A binder for this site on bacterial methylmalonyl-CoA epimerase faced a mixed surface: hydrophobic side chains and histidines, interspersed with lysines, arginines and acidic residues. The chemical problem was to cover the oily parts without stranding polar groups away from water. No binding measurements entered this account; every structure and outcome was computed.

Target sequence: MVKKVDHIAIAVKDIEQATTFYKQLGLDVSAVEEVPDQKVRVAFIPIGETHIELVEPMSKDSPISAFLEKRGEGLHHICLETDQIDHTVEHLQEQGVRMIDKSPRTGSRQTRIAFVHPKANAGVLTELVEHPDDKQSH

The starting design was a helical, 84-residue minibinder: SKSERLIELAERLSDADEEERDEIRDEAFEIAVEMANDGAFDDYDEDDFDLDMFEAAFFAYFAGGSREYAHLAIDYLLDYYRRQ

A model of the two together, with the target as the first chain:
Amino acid sequence: MVKKVDHIAIAVKDIEQATTFYKQLGLDVSAVEEVPDQKVRVAFIPIGETHIELVEPMSKDSPISAFLEKRGEGLHHICLETDQIDHTVEHLQEQGVRMIDKSPRTGSRQTRIAFVHPKANAGVLTELVEHPDDKQSH
Amino acid sequence: SKSERLIELAERLSDADEEERDEIRDEAFEIAVEMANDGAFDDYDEDDFDLDMFEAAFFAYFAGGSREYAHLAIDYLLDYYRRQ
């Protein structure tokens, strides 16, 4: 079943400017990291057991640039953690939910992921994630 | 044009072996990124299944971080262009 919000990703045009609000709230903001394979810069803002990700394109060739061009700055996706991703994906398909993935795929850090089509959730791109093992994550 | 190139790539995909298919998908994805950044998909028909799935998978590519999502997105886009 779904356990918690894993993260919320926000597309921004200027990551340093975007972190200001979170610092003013008194939150810790990670150093900005470059992810060249994705052509993005990211910052993480831990909040309890979840986090916010701010994502800025490094170049016009980034898919984040295409998102910003069409949608502007704002919510890119939410990610919900499940401990049973195979069952969760199967159940959603049985309920007629439009899925981007028909079955889970490998994500980063050995996670398993699947995406729900935005039309199923009020236009919000929704990611499902299962972490490989709580013992290994710590 | 970029659209004409995508149609050509879609036609080649049906007869390609697996290695050539991945090369076709990679080229098509680069073209699709350029088109998306130029606004080519801003006014697409949201009721077209292939275009709708293309956009969803295309934006999921960032979140998933893998070539598999780029290829998933492009397979839908090339299915659309194969019908053109």

Each mutant was built on the best design so far, the incumbent, and compared with it. Every replacement was in the binder.

## Mutant 1: positions 59 and 64

When F59->W and G64->S were applied, binding was predicted to strengthen. In helix 3, F59 had rested against the target's A66 and F67. The larger tryptophan kept target F67, reached R71, H76, P118 and L125, and hydrogen-bonded to H76, which a phenyl ring cannot do. S64 firmed up a marginal contact with target F115. Either replacement could have contributed, and both were carried forward.

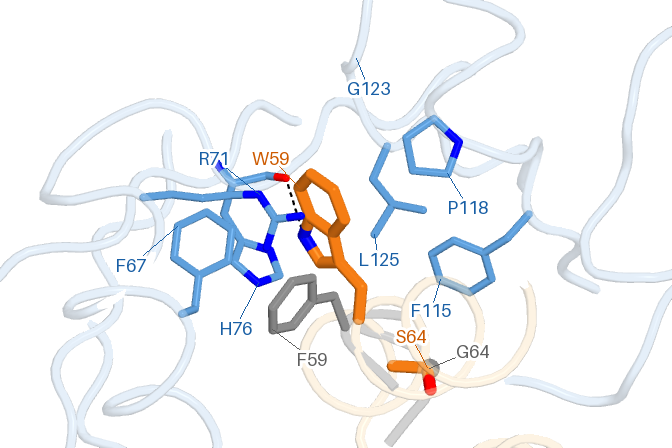
F59->W and G64->S, with old side chains gray, new ones orange, and target residues including F67, H76 and F115 blue. Each close-up shows one of several predicted models, with close polar atoms joined by dashes; some don't hold up in repeat predictions, and the text doesn't count them.

## Mutant 2: positions 46 and 72

For the mutant with E46->V and L72->W, computed affinity declined. Loop residue 46 held target K119 through its backbone, so valine preserved that hydrogen bond. In helix 4, L72 had grazed target I100 and R105, whereas tryptophan lay against D101 and R105. Covering charged groups, or removing an acid near a lysine, may have been costly. Neither replacement was kept.

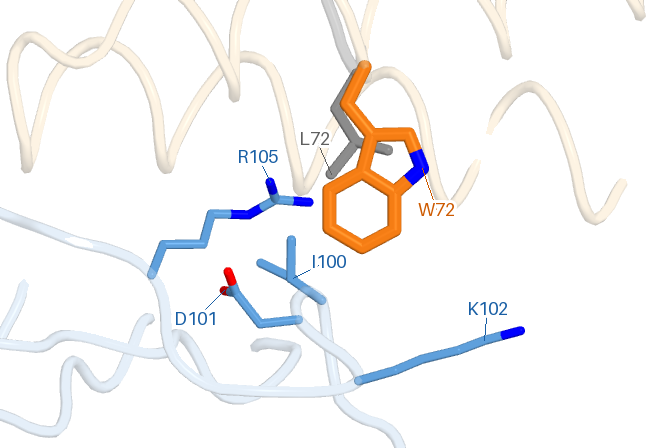
L72->W beside target I100, D101 and R105.

## Mutant 3: positions 56 and 68

What A56->G and E68->A did, basically, was leave predicted binding about as it was. Glycine loosened alanine's packing against target I100 and H117, while residue 68 only brushed target R105 in either form. A new backbone hydrogen bond from binder D52 to target H117 perhaps compensated. The incumbent stayed.

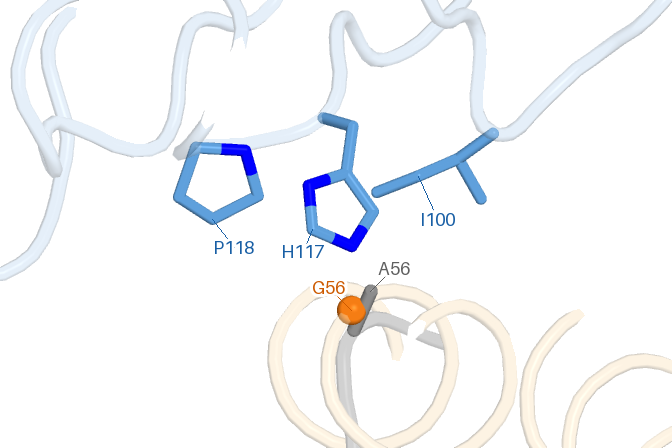
A56->G with target I100, H117 and P118.

## Mutant 4: positions 46, 52, 53 and 63

The mutant carrying E46->L, D52->P, M53->L and A63->H was predicted to bind far worse and was dropped. No reliable complex emerged, so only the old contacts offered clues. D52 had formed salt bridges with target R98 and K119, and A63 had nestled against target H77 and F115. Proline may have distorted helix 3, or histidine may have overfilled alanine's space.

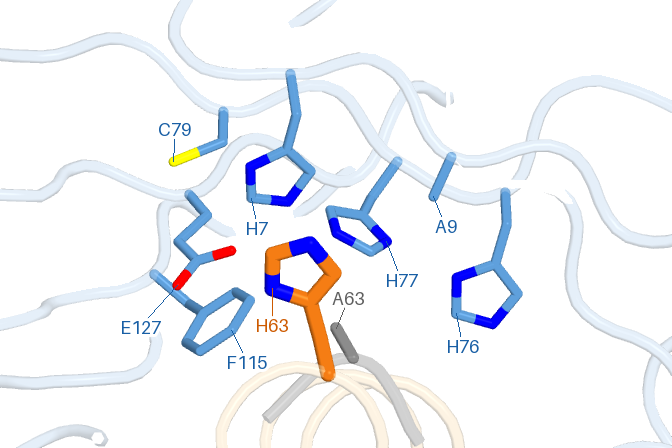
A63->H laid onto the earlier design's pose, near target H76, H77 and F115.

## Mutant 5: positions 52 and 69

From what the model said, D52->T with Y69->R likely diminished binding greatly, and the binder's placement became uncertain. Y69 had spanned target I100, D101, R105, I113 and F115, hydrogen-bonding to D101. Arginine would have traded that broad ring for a positive charge near target R105. Threonine also removed D52's charge, so the blame could not be divided. Both were discarded.

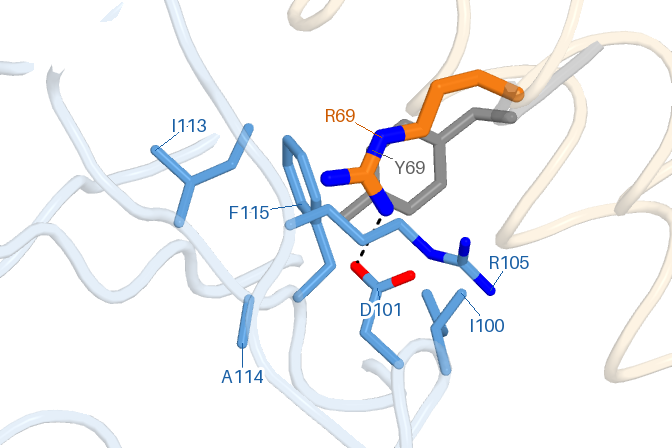
Y69->R among target D101, R105, I113 and F115.

## Mutant 6: positions 44, 55, 64 and 72

When Y44->W, E55->A, S64->D and L72->H were applied, modelled binding weakened. D64 gained a salt bridge to target R105, and H72 a hydrogen bond to the backbone of target I100. However, alanine erased E55's salt bridges to target K70 and R71, and residue 44 lost its faint touch on that lysine. The new polar contacts apparently did not repay the losses, and the incumbent remained.

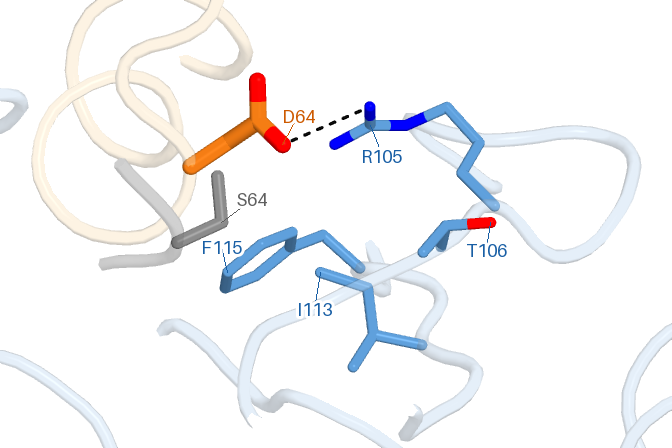
S64->D near target R105, I113 and F115.

## Mutant 7: positions 62 and 63

For the F62->Y and A63->I mutant, predicted affinity fell steeply. F62 had contacted target P63 and I64; tyrosine retained only the proline. Isoleucine added target H76 and L125 to alanine's partners, while binder N37 lost its hydrogen bond to the backbone of target K60. Extra contacts can signal crowding, and the added bulk may have unseated the helix. Neither replacement survived.

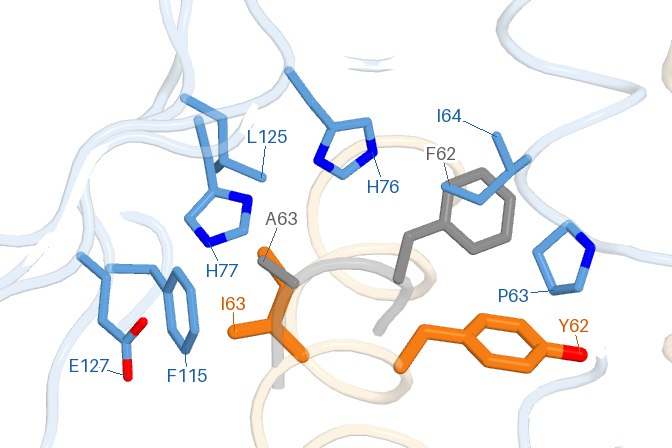
F62->Y and A63->I with target P63, I64, H77 and F115.

## Mutant 8: positions 56, 62, 63 and 68

The mutant with A56->L, F62->A, A63->G and E68->R was expected to bind far worse and was set aside. Its binding geometry was unresolved. Plausibly, shrinking residues 62 and 63 removed hydrophobic packing, leucine crowded target I100 and H117, or arginine repelled target R105.

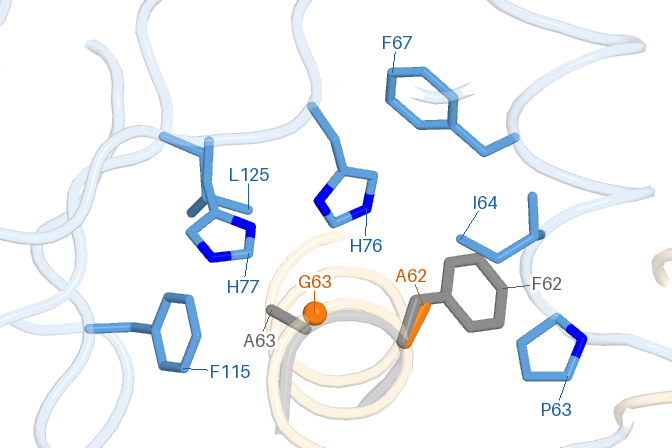
F62->A and A63->G beside target P63, I64, H77 and F115.

## Mutant 9: positions 25 and 62

According to the model, R25->K with F62->I likely enhanced binding. Residue 25 made no lasting target contact in either form, which suggested, without proving, that position 62 mattered more. Isoleucine kept target P63 and I64 and added H76. Binder N37 and F58 gained contacts with target A66, although W59 gave up contacts with target H76. The compact, branched side chain may have seated the helix better. This mutant became the incumbent.

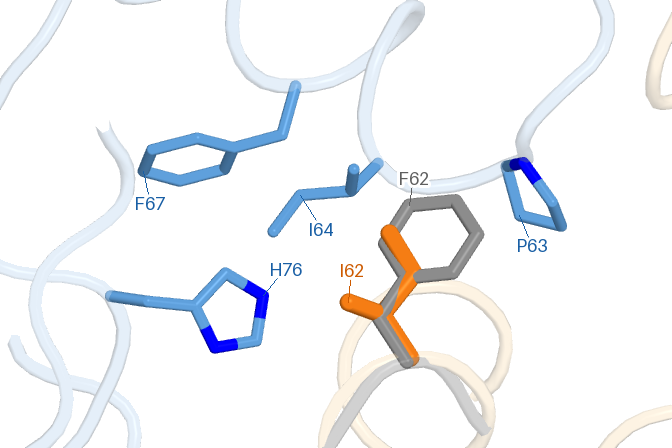
F62->I among target P63, I64, F67 and H76.

## Mutant 10: positions 52 and 53

When D52->Q and M53->H were introduced, binding was predicted to weaken. Glutamine hydrogen-bonded to target R98 and leaned on K119, but lacked aspartate's salt bridges and its hydrogen bond to target H117. Binder E46 also lost its backbone bond to target K119, while residue 53 stayed peripheral. The longer side chain at 52 may have fitted this polar cluster poorly. The incumbent held.

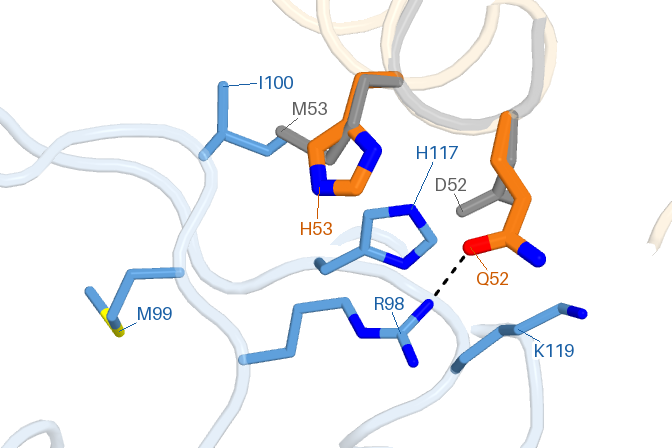
D52->Q and M53->H near target R98, H117 and K119.

## Mutant 11: positions 33, 52, 58 and 60

For the mutant combining V33->K, D52->Y, F58->L and A60->P, computed affinity dropped sharply, leaving no trustworthy structure. V33 and F58 had both covered target P63, and A60 had met target F115. A charge in that packing, a bulky ring at 52 or a proline within helix 3 could each have been responsible. None was retained.

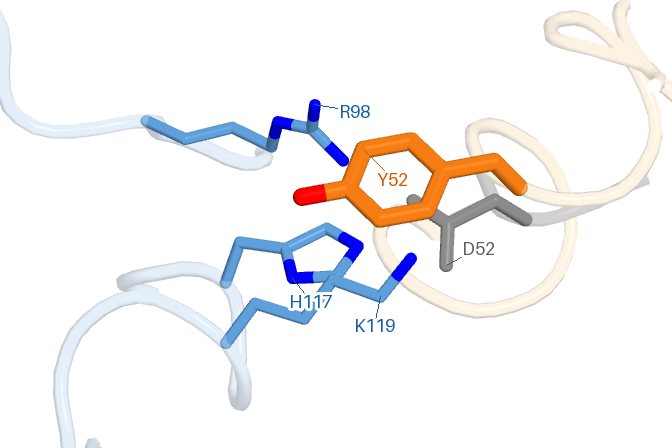
D52->Y superimposed on the earlier design's pose, with target R98, H117 and K119.

## Mutant 12: positions 33, 56, 61 and 63

What V33->W, A56->Y, Y61->W and A63->L did was greatly reduce predicted binding. V33 and Y61 had already touched target P63, and both alanines had sat directly against the target. Enlarging them all probably left too little room, though the model could not place the binder reliably. The mutant was rejected.

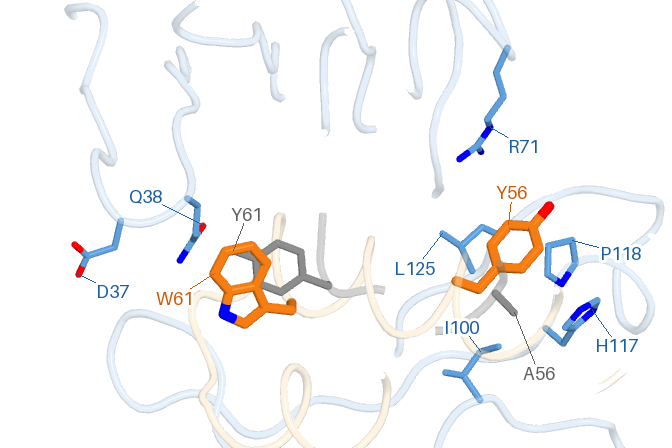
A56->Y and Y61->W with target D37, Q38, I100 and H117.

## Mutant 13: positions 46, 56, 57 and 63

The mutant bearing E46->R, A56->E, A57->E and A63->P bound far worse in the prediction and was abandoned. Its new contacts could not be established. Both glutamates would have brought charge near the target's hydrophobic I100, and proline may have disturbed the helix where A63 had met target H77 and F115.

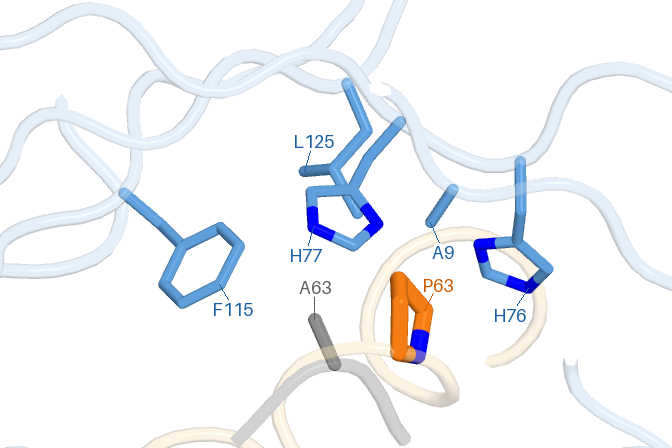
A63->P beside target H76, H77 and F115.

## Mutant 14: positions 63 and 69

By the model's account, A63->E with Y69->K likely diminished binding severely. Both original residues had packed against target F115, and both replacements were charged. Stripping water from charges is expensive, which offered an explanation, although no dependable complex supported it. The incumbent was unchanged.

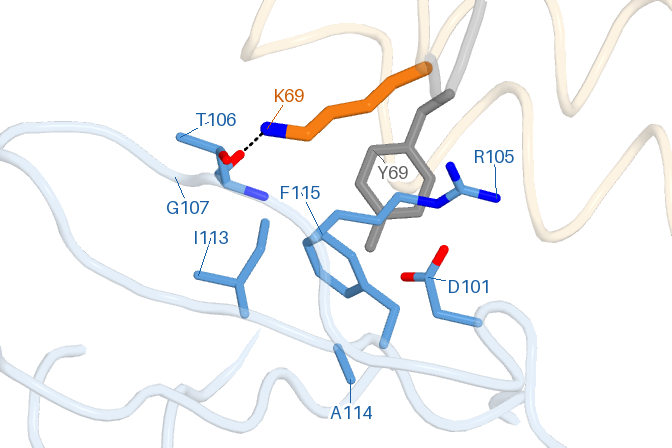
Y69->K near target D101, R105, I113 and F115.

## Mutant 15: positions 57 and 62

When A57->L and I62->M were applied, computed binding weakened. Leucine pressed on target I100, which alanine had only skimmed, and methionine added target F67 to isoleucine's partners. Meanwhile, binder E46 lost its bond to target K119, and A56 its packing against target H117. Longer side chains may have gained locally while displacing other parts of the binder. Neither was kept.

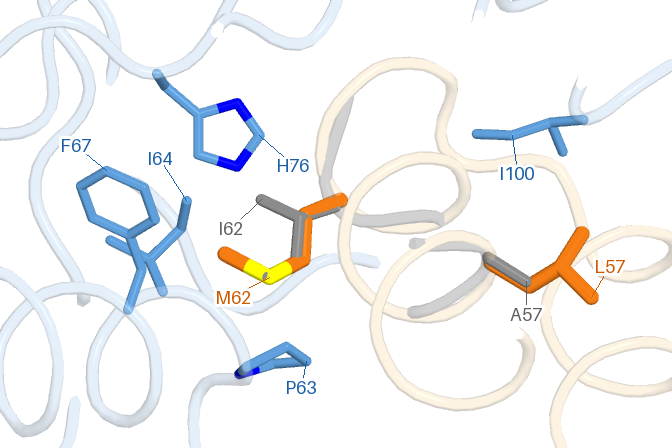
I62->M and A57->L with target I64, F67, H76 and I100.

## Mutant 16: positions 41 and 44

For the F41->M and Y44->I mutant, predicted affinity held roughly steady. Loop residue 41 still bonded to target K70 through its backbone, and residue 44 still scarcely reached it, so these side chains seemed to matter little. Packing around binder F58 and W59 shifted without evident benefit, and the incumbent stayed.

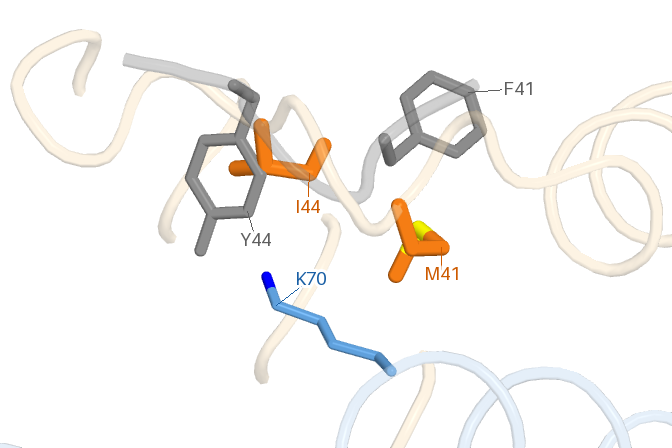
F41->M and Y44->I beside target K70.

## Mutant 17: positions 7, 51, 52 and 59

What I7->L, L51->M, D52->S and W59->Y did together was boost predicted binding. Residues 7 and 51 had no stable target contact before or after. Serine surrendered aspartate's salt bridges but hydrogen-bonded to target H117 through both backbone and side chain, so charge at 52 was dispensable here. Tyrosine kept target F67, lost P118, and exchanged packing on R71 for a hydrogen bond. These bonds may have explained the gain, but no replacement was tested alone. All four were kept.

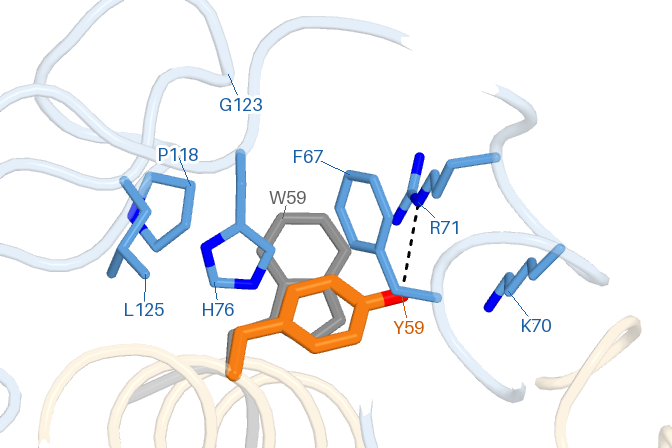
W59->Y among target F67, R71, H76 and P118.

## The resulting design

Mutant 17 was the overall best, with predicted binding far better than the starting design's. It carried I7->L, R25->K, L51->M, D52->S, F59->Y, F62->I and G64->S.

Final sequence: SKSERLLELAERLSDADEEERDEIKDEAFEIAVEMANDGAFDDYDEDDFDMSMFEAAFYAYIASGSREYAHLAIDYLLDYYRRQ

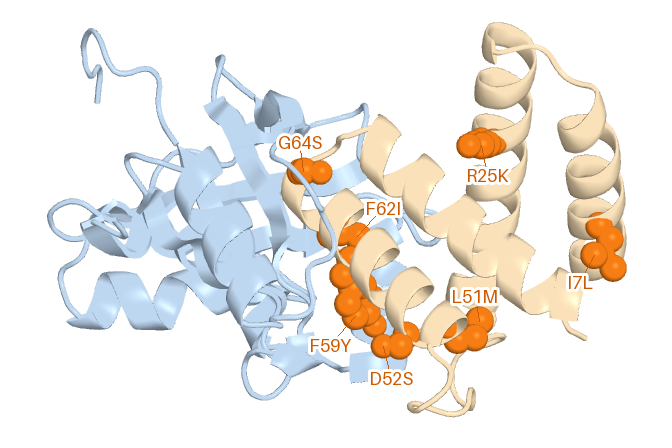
The whole final complex, with the target pale blue, the binder pale orange and side chains that differ from the start as orange spheres.

The predictions favored an interface carried by binder helix 3. Position 59 suited an aromatic able to hydrogen-bond while lying against target F67, position 62 suited isoleucine, and position 52 suited a short polar residue bonding to target H117. Small residues at 56, 60, 63 and 64 appeared to allow close approach. Binder E55 paired with target K70 and R71, while Y69 in helix 4 covered target I113 and F115 and bonded to D101.

Because replacements always came in groups, the warnings remained inferences. Every mutant that altered binder A63 or made Y69 basic fared far worse. The predictions also favored avoiding proline in helix 3, charge against hydrophobic patches, and extra bulk where a small side chain already reached the target.